Scientist: The target is a DUF960 domain-containing protein from Bacillota.

Target sequence: MFNKTSNRYMTRSIAKEIHPEIAMRLWNLIDERKMEEDELDYLQVFELFIEDGKQLVLHRQEQPSYSKQWLIELKHTVPIPSTIWCIDDGQSQMMLFPTDY

Starting minibinder sequence: MKKIYSLFDWNKFYKKVRKFAKKYGISEKYLDDLFIFVLMENLSKIANAKDGEELVLSDEDLERAVKKFKKKLKSQ

Folding the sequences together gives this model.
Amino acid sequence: MFNKTSNRYMTRSIAKEIHPEIAMRLWNLIDERKMEEDELDYLQVFELFIEDGKQLVLHRQEQPSYSKQWLIELKHTVPIPSTIWCIDDGQSQMMLFPTDY
Amino acid sequence: MKKIYSLFDWNKFYKKVRKFAKKYGISEKYLDDLFIFVLMENLSKIANAKDGEELVLSDEDLERAVKKFKKKLKSQ
């Protein structure tokens, strides 16, 4: 799941609404778990909040259960409130809003 | 899973931008900033791609943005 050699895509909605810095940080969080040899679910969920002018990211999955918070200082944009998914369907990986599903 | 509406291949993008970064002598310490800059320079194409269509940023689009980034670094 989430092998870096597979193609990674995003929906048009993500491209329009999510700054590239934020999108790159979310993919990096997945890749960091991969480097630590964690077991990744096909669905990675990111809940984005604003905390003290920084981007709070709650990264979670269901099976195996995982939940971790990150407080990220953004360099090229401002923090946003959002929910974003990354899905691996076995052929490609997709960043999307739940409403794109 | 529903069909992907705008297909942008991040890994292909990273590989091509790294190639141009090397060509124009941009240090690896700037690569994350460069990736973001190149995406922002081409954002309208990414955002306006048709549903189900794979978005391909041309080598010309990428090179233009990388050259612009390099010029910006020199002016700072």

All structures and effects here come from computational predictions, not measurements.

Does the binder edit L7M reduce binding to the target?

Colleague: No, predicted binding holds. In the binder's strand, leucine and methionine both rest against target Y9, so either hydrophobic side chain seems to serve. L7 stays.

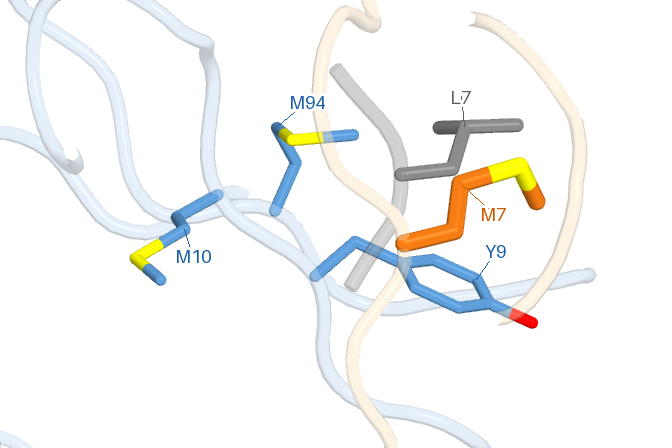
L7M beside target Y9, M10 and M94, with the old side chain gray, the new one orange and target residues blue. Each close-up shows one of several predicted models, with close polar atoms joined by dashes; some don't hold up in repeat predictions, and the text doesn't count them.

Scientist: Gain, loss or no change from N48D?

Colleague: No change is predicted. N48, in the binder's second helix, only grazes target K16, and aspartate makes no lasting contact despite its complementary charge. N48 stays.

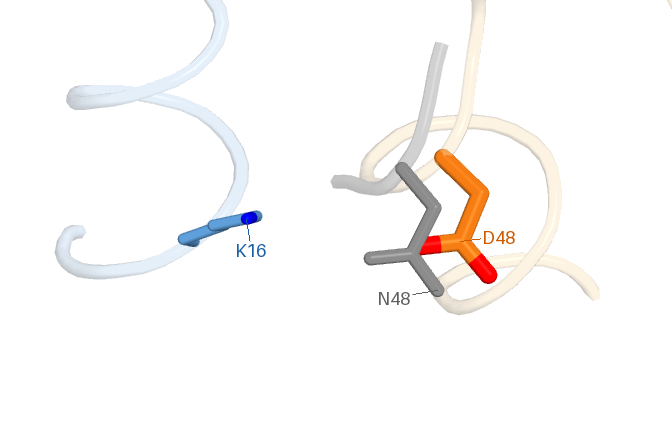
N48D with target K16.

Scientist: Compared with the parent sequence, does L39F improve binding?

Colleague: Yes, predicted binding improves greatly. Leucine in the second helix touches target P20, while phenylalanine reaches both P20 and M10, probably covering this hydrophobic patch more fully. Binder W10, N11 and D32 also gain contacts with target P20, R8 and M24, respectively. L39F joins the parent sequence.

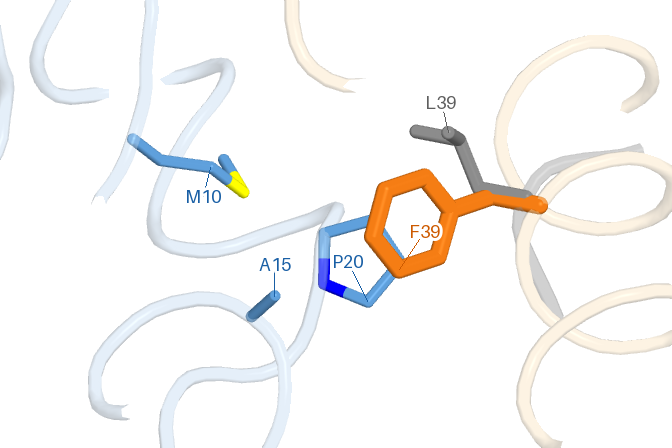
L39F with target M10, A15 and P20.

Scientist: Does D33H give better affinity than the parent sequence has?

Colleague: No, much poorer predicted affinity. D33, in the second helix, forms a salt bridge with target K75 and a hydrogen bond to H76. Histidine still touches H76 but makes neither bond, and may be a poor fit beside these basic residues. D33 stays.

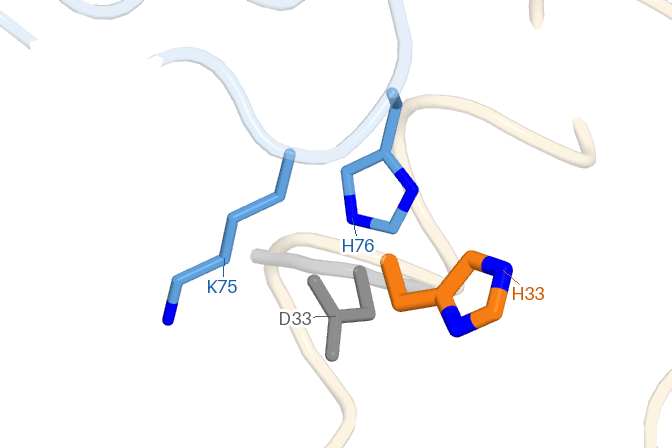
D33H with target K75 and H76.

Scientist: Could D9Q with I36N boost binding?

Colleague: No, the pair is expected to reduce it sharply. Glutamine in the strand keeps the contacts with target N7 and Y9. In the second helix, I36 lies against target P20, E21, M24 and H76. Asparagine loses the last two, though it gains H19 and a hydrogen bond to the E21 backbone. Lost hydrophobic packing is a plausible cause, but the edits' effects cannot be separated. Neither is kept.

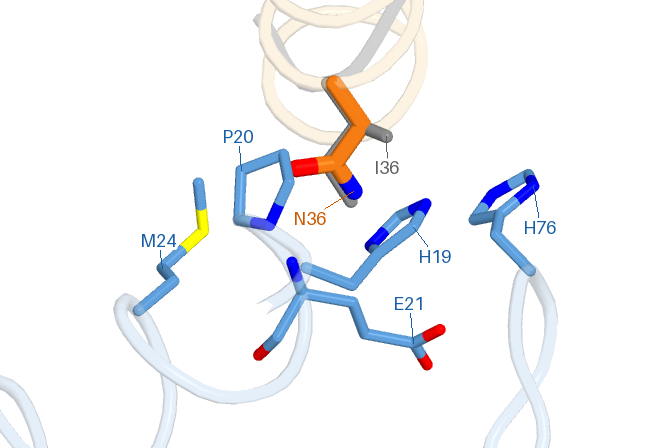
I36N with target H19, P20, E21, M24 and H76.

Scientist: Do D9P and F35P reduce binding?

Colleague: Yes, they reduce predicted binding. Binder position 9 loses target N7, and position 35 loses target M24. Proline also lacks a backbone amide hydrogen and could strain the strand or the second helix. The parent sequence stands.

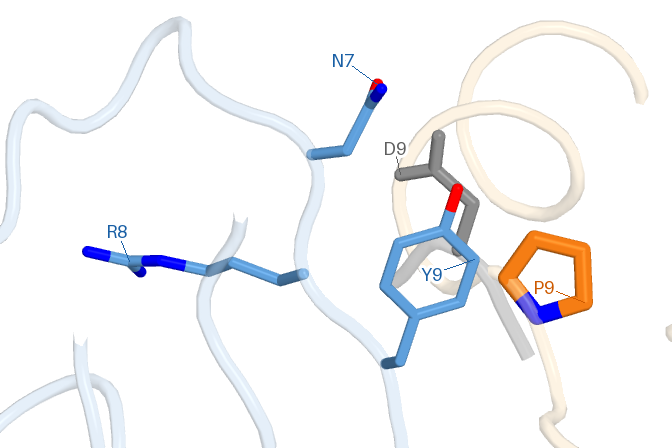
D9P with target N7, R8 and Y9.

Scientist: Gain, loss or no change from K2D with K3L?

Colleague: A predicted loss, so both lysines stay. In the binder's opening loop, K2 brushes target Y101 and aspartate does not, while position 3 has no stable contact either way. That explains little, though removing positive charge near target D100 might be unfavorable.

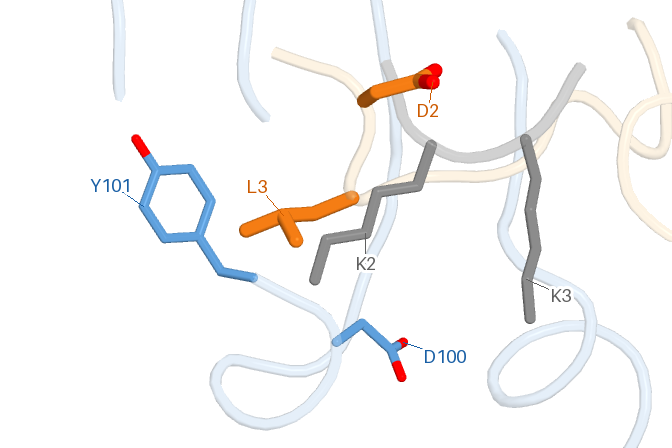
K2D and K3L with target D100 and Y101.

Scientist: Does the D32N design bind better than the parent sequence?

Colleague: No, modelled binding declines. Both side chains meet target M24 from the second helix, so the contacts do not explain the difference. The negative charge may matter, and D32 stays.

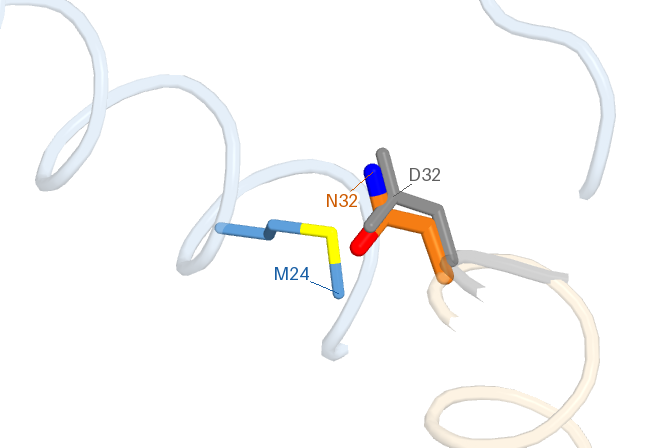
D32N with target M24.

Scientist: Does W10F give better affinity?

Colleague: No, poorer computed affinity. W10, in the first helix, nestles among target R8, M10, P20, A23, M24 and W27. Phenylalanine keeps the backbone hydrogen bond with R8 but loses P20 and A23, suggesting that the smaller ring underfills the site. W10 stays.

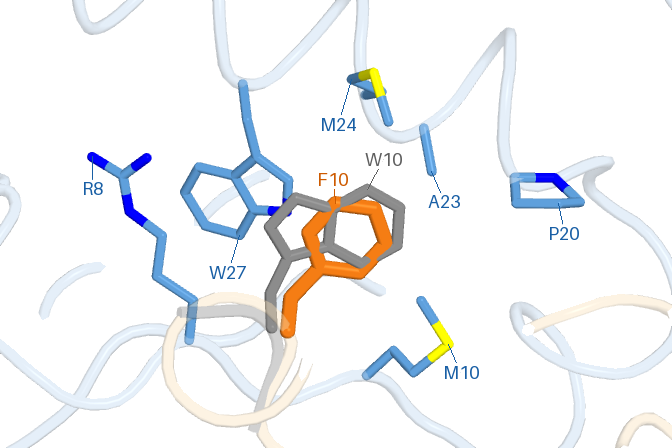
W10F with target R8, M10, P20, A23, M24 and W27.

Scientist: Could F8V with I46N strengthen binding?

Colleague: No, they are predicted to weaken it. F8, in the strand, leans on target M10, whereas valine only skims R8 and Y9. In the second helix, position 46 loses a faint contact with target A15, and neighboring A47 loses target K16. Either edit could be responsible, and both are dropped.

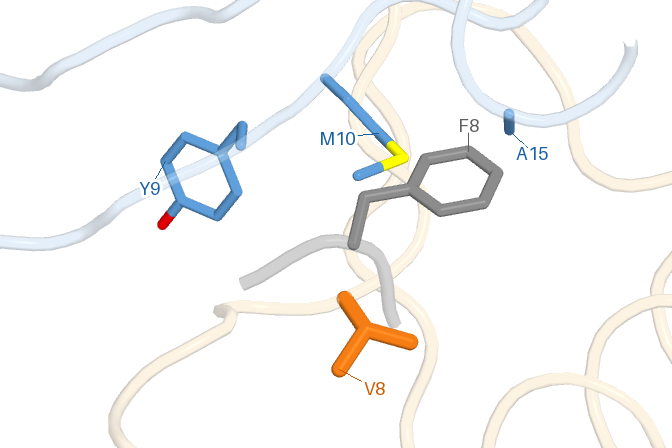
F8V with target Y9, M10 and A15.

Scientist: Do K2H and F39V reduce binding?

Colleague: Yes, computed binding falls. Histidine loses the light touch on target Y101. Valine retains target P20 but not M10, which binder F8 also loses. This fits a preference for a large side chain at 39, although K2H may contribute. Neither is kept.

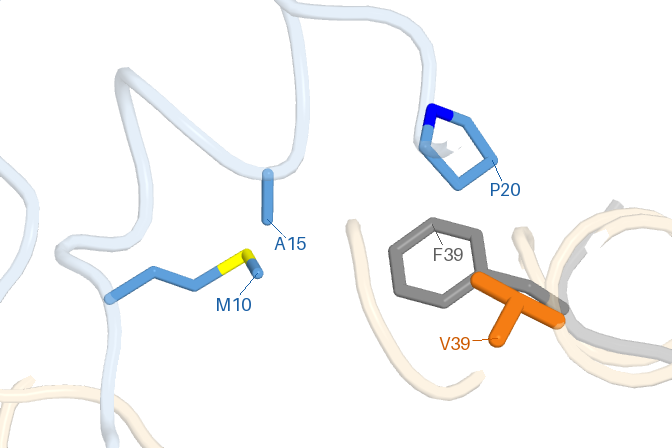
F39V with target M10, A15 and P20.

Scientist: Gain, loss or no change from D9N with I36Q?

Colleague: A large predicted loss. Asparagine keeps target Y9 and hydrogen-bonds to N7, while glutamine loses target M24. Both designs with a polar amide at binder position 36 give up M24, which suggests a need for hydrophobic packing, but both also remove the charge of binder D9. The parent sequence stands.

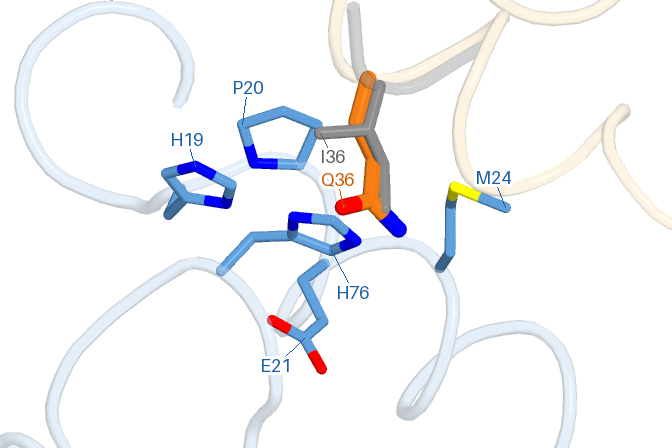
I36Q with target H19, P20, E21, M24 and H76.

Scientist: Against the parent sequence, does F8I with F39V improve binding?

Colleague: No, predicted binding declines steeply. Both phenylalanines contact target M10, and neither replacement does. Binder A47 also loses target K16. The smaller, branched side chains probably lack the reach of the rings, which both stay.

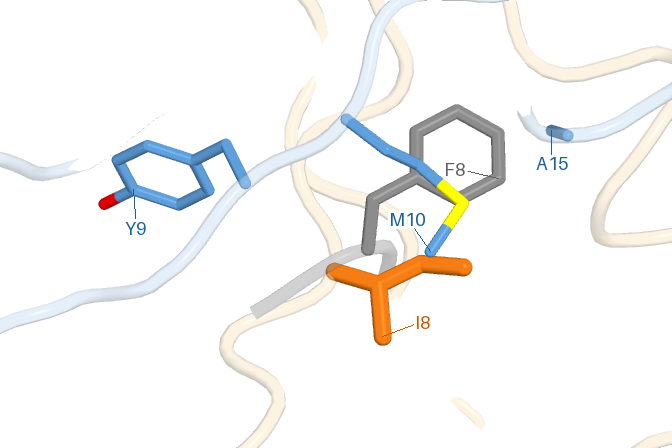
F8I with target Y9, M10 and A15.

Scientist: Does F8E with W10I give better affinity?

Colleague: No, far poorer modelled affinity. Glutamate loses target M10. Isoleucine keeps the backbone bond and packing with target R8, but loses M10, P20, A23, M24 and W27. Together they seem to strip away much of the hydrophobic interface, and neither is kept.

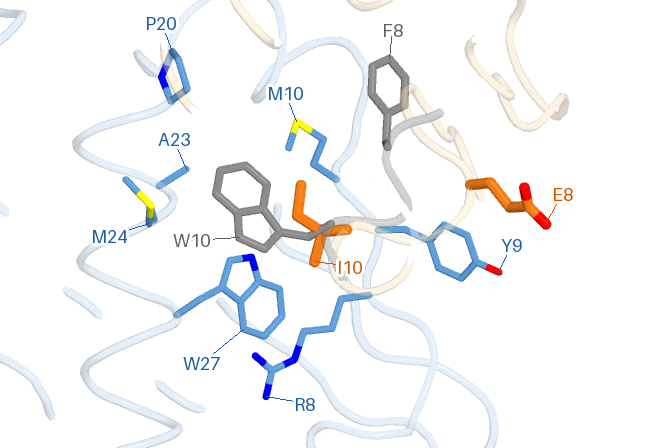
W10I and F8E with target R8, Y9, M10, P20, A23, M24 and W27.

Scientist: Could Y5Q with A47L boost binding?

Colleague: Yes, a boost is predicted. In the opening loop, position 5 trades target T11 for M94. In the second helix, leucine keeps alanine's contact with target K16 and adds A15 and a backbone hydrogen bond to R12. This may outweigh binder F8 and F39 losing target M10, though neither edit can take sole credit. Both join the parent sequence.

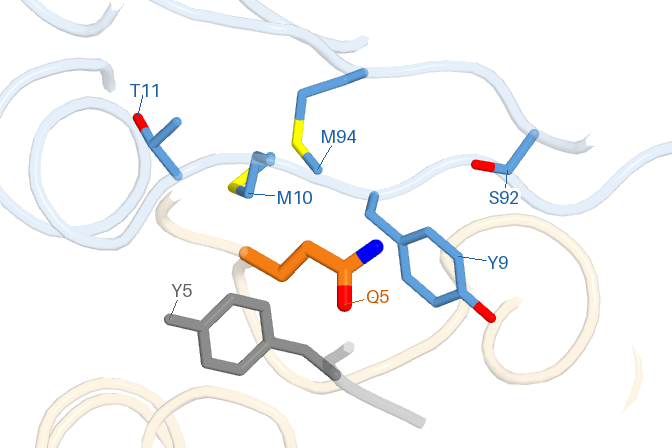
Y5Q, with the old binder laid onto the new pose, beside target Y9, M10, T11, S92 and M94.

Scientist: Do I4G and L34A reduce binding?

Colleague: No, predicted binding holds. I4, in the opening loop, grazes target T11, R12 and M94, while glycine forms a backbone hydrogen bond with R12. Position 34, in the second helix, has no lasting target contact either way. Binder F39 regains target M10 and binder D33 loses target K75, so the changes may offset each other. The parent sequence stands.

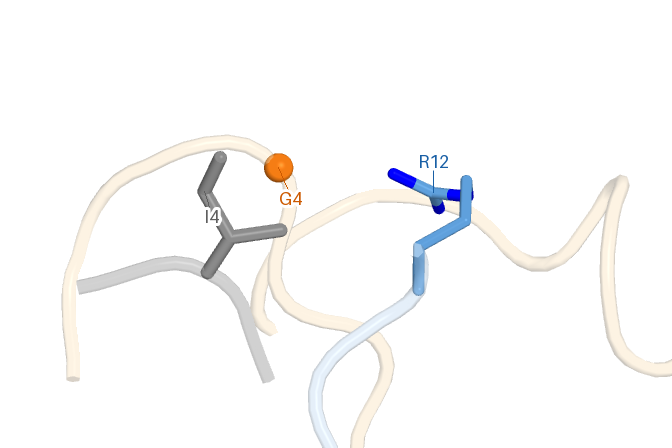
I4G, with the old binder laid onto the new pose, beside target R12.

Scientist: Gain, loss or no change from F13N with L34A?

Colleague: A predicted gain, and both are kept. Neither position 13, in the first helix, nor position 34 holds a target contact before or after, so the effect is probably indirect. Binder Q5 gains hydrogen bonds to target R12 and S13, while binder N11 loses its bonds to target K4 and S6, and binder D9 loses packing with target N7. L34A brings no gain alongside I4G, which hints at F13N without isolating it.

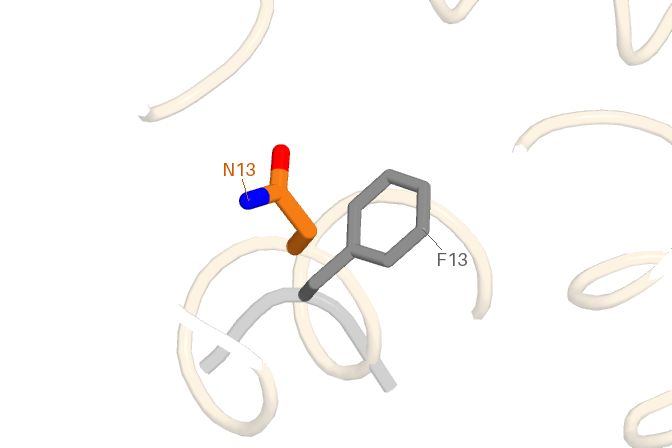
F13N, with no target residue close enough to be drawn.

Scientist: Compared with the parent sequence, does D33I improve binding?

Colleague: No, predicted binding is on a par, and D33 stays. Isoleucine replaces a hydrogen bond to target H76 with packing, while binder I36 loses target M24 and H76. In this parent sequence D33 has no salt bridge to target K75, which may be why isoleucine is tolerated here while histidine is costly in the earlier design.

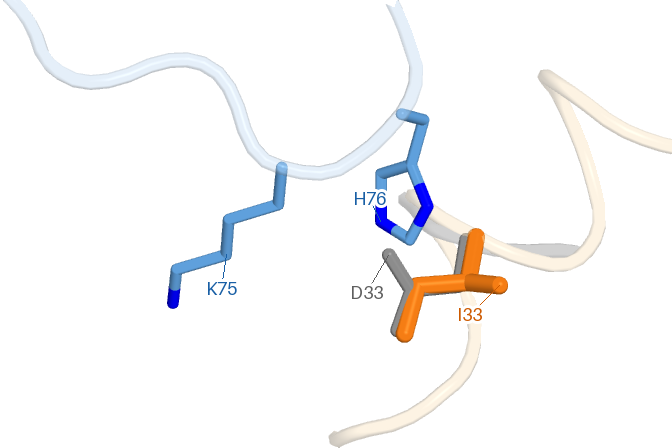
D33I with target K75 and H76.

Scientist: Which design is best overall?

Colleague: The one carrying Y5Q, F13N, L34A, L39F and A47L. It is predicted to bind far better than the start, with a confidently modelled interface.

Final sequence: MKKIQSLFDWNKNYKKVRKFAKKYGISEKYLDDAFIFVFMENLSKILNAKDGEELVLSDEDLERAVKKFKKKLKSQ

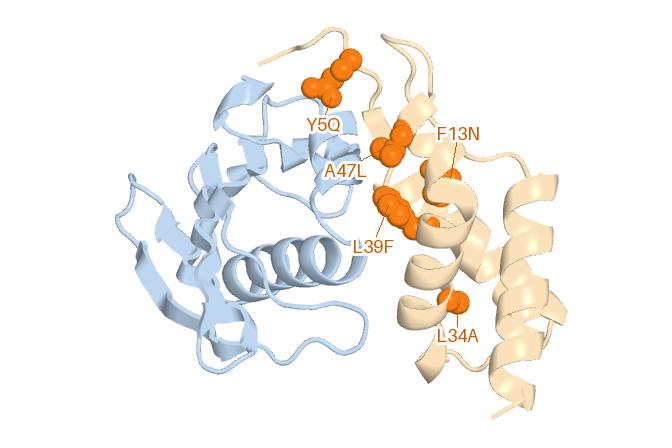
The final complex, with the target pale blue, the binder pale orange and side chains that differ from the start as orange spheres.

Scientist: What does this target want from a binder?

Colleague: The predictions favor large hydrophobic side chains over target M10, P20, A23, M24 and W27. The clearest cases are tryptophan at binder position 10 and phenylalanine at 39, with F8, I36 and L47 supported only by paired edits. Around them, binder F8 and W10 form backbone hydrogen bonds with the target strand, Q5 bonds to target S13, and binder D51 makes a salt bridge with target R12.

In the binder, they also favor aspartate over asparagine at 32, and tolerate methionine at 7 and aspartate at 48. They argue against histidine at 33 and a smaller side chain at 10. Less certainly, because those edits come in pairs, they disfavor shrinking 8 or 39, polar amides at 36, prolines at 9 and 35, and replacing both opening lysines.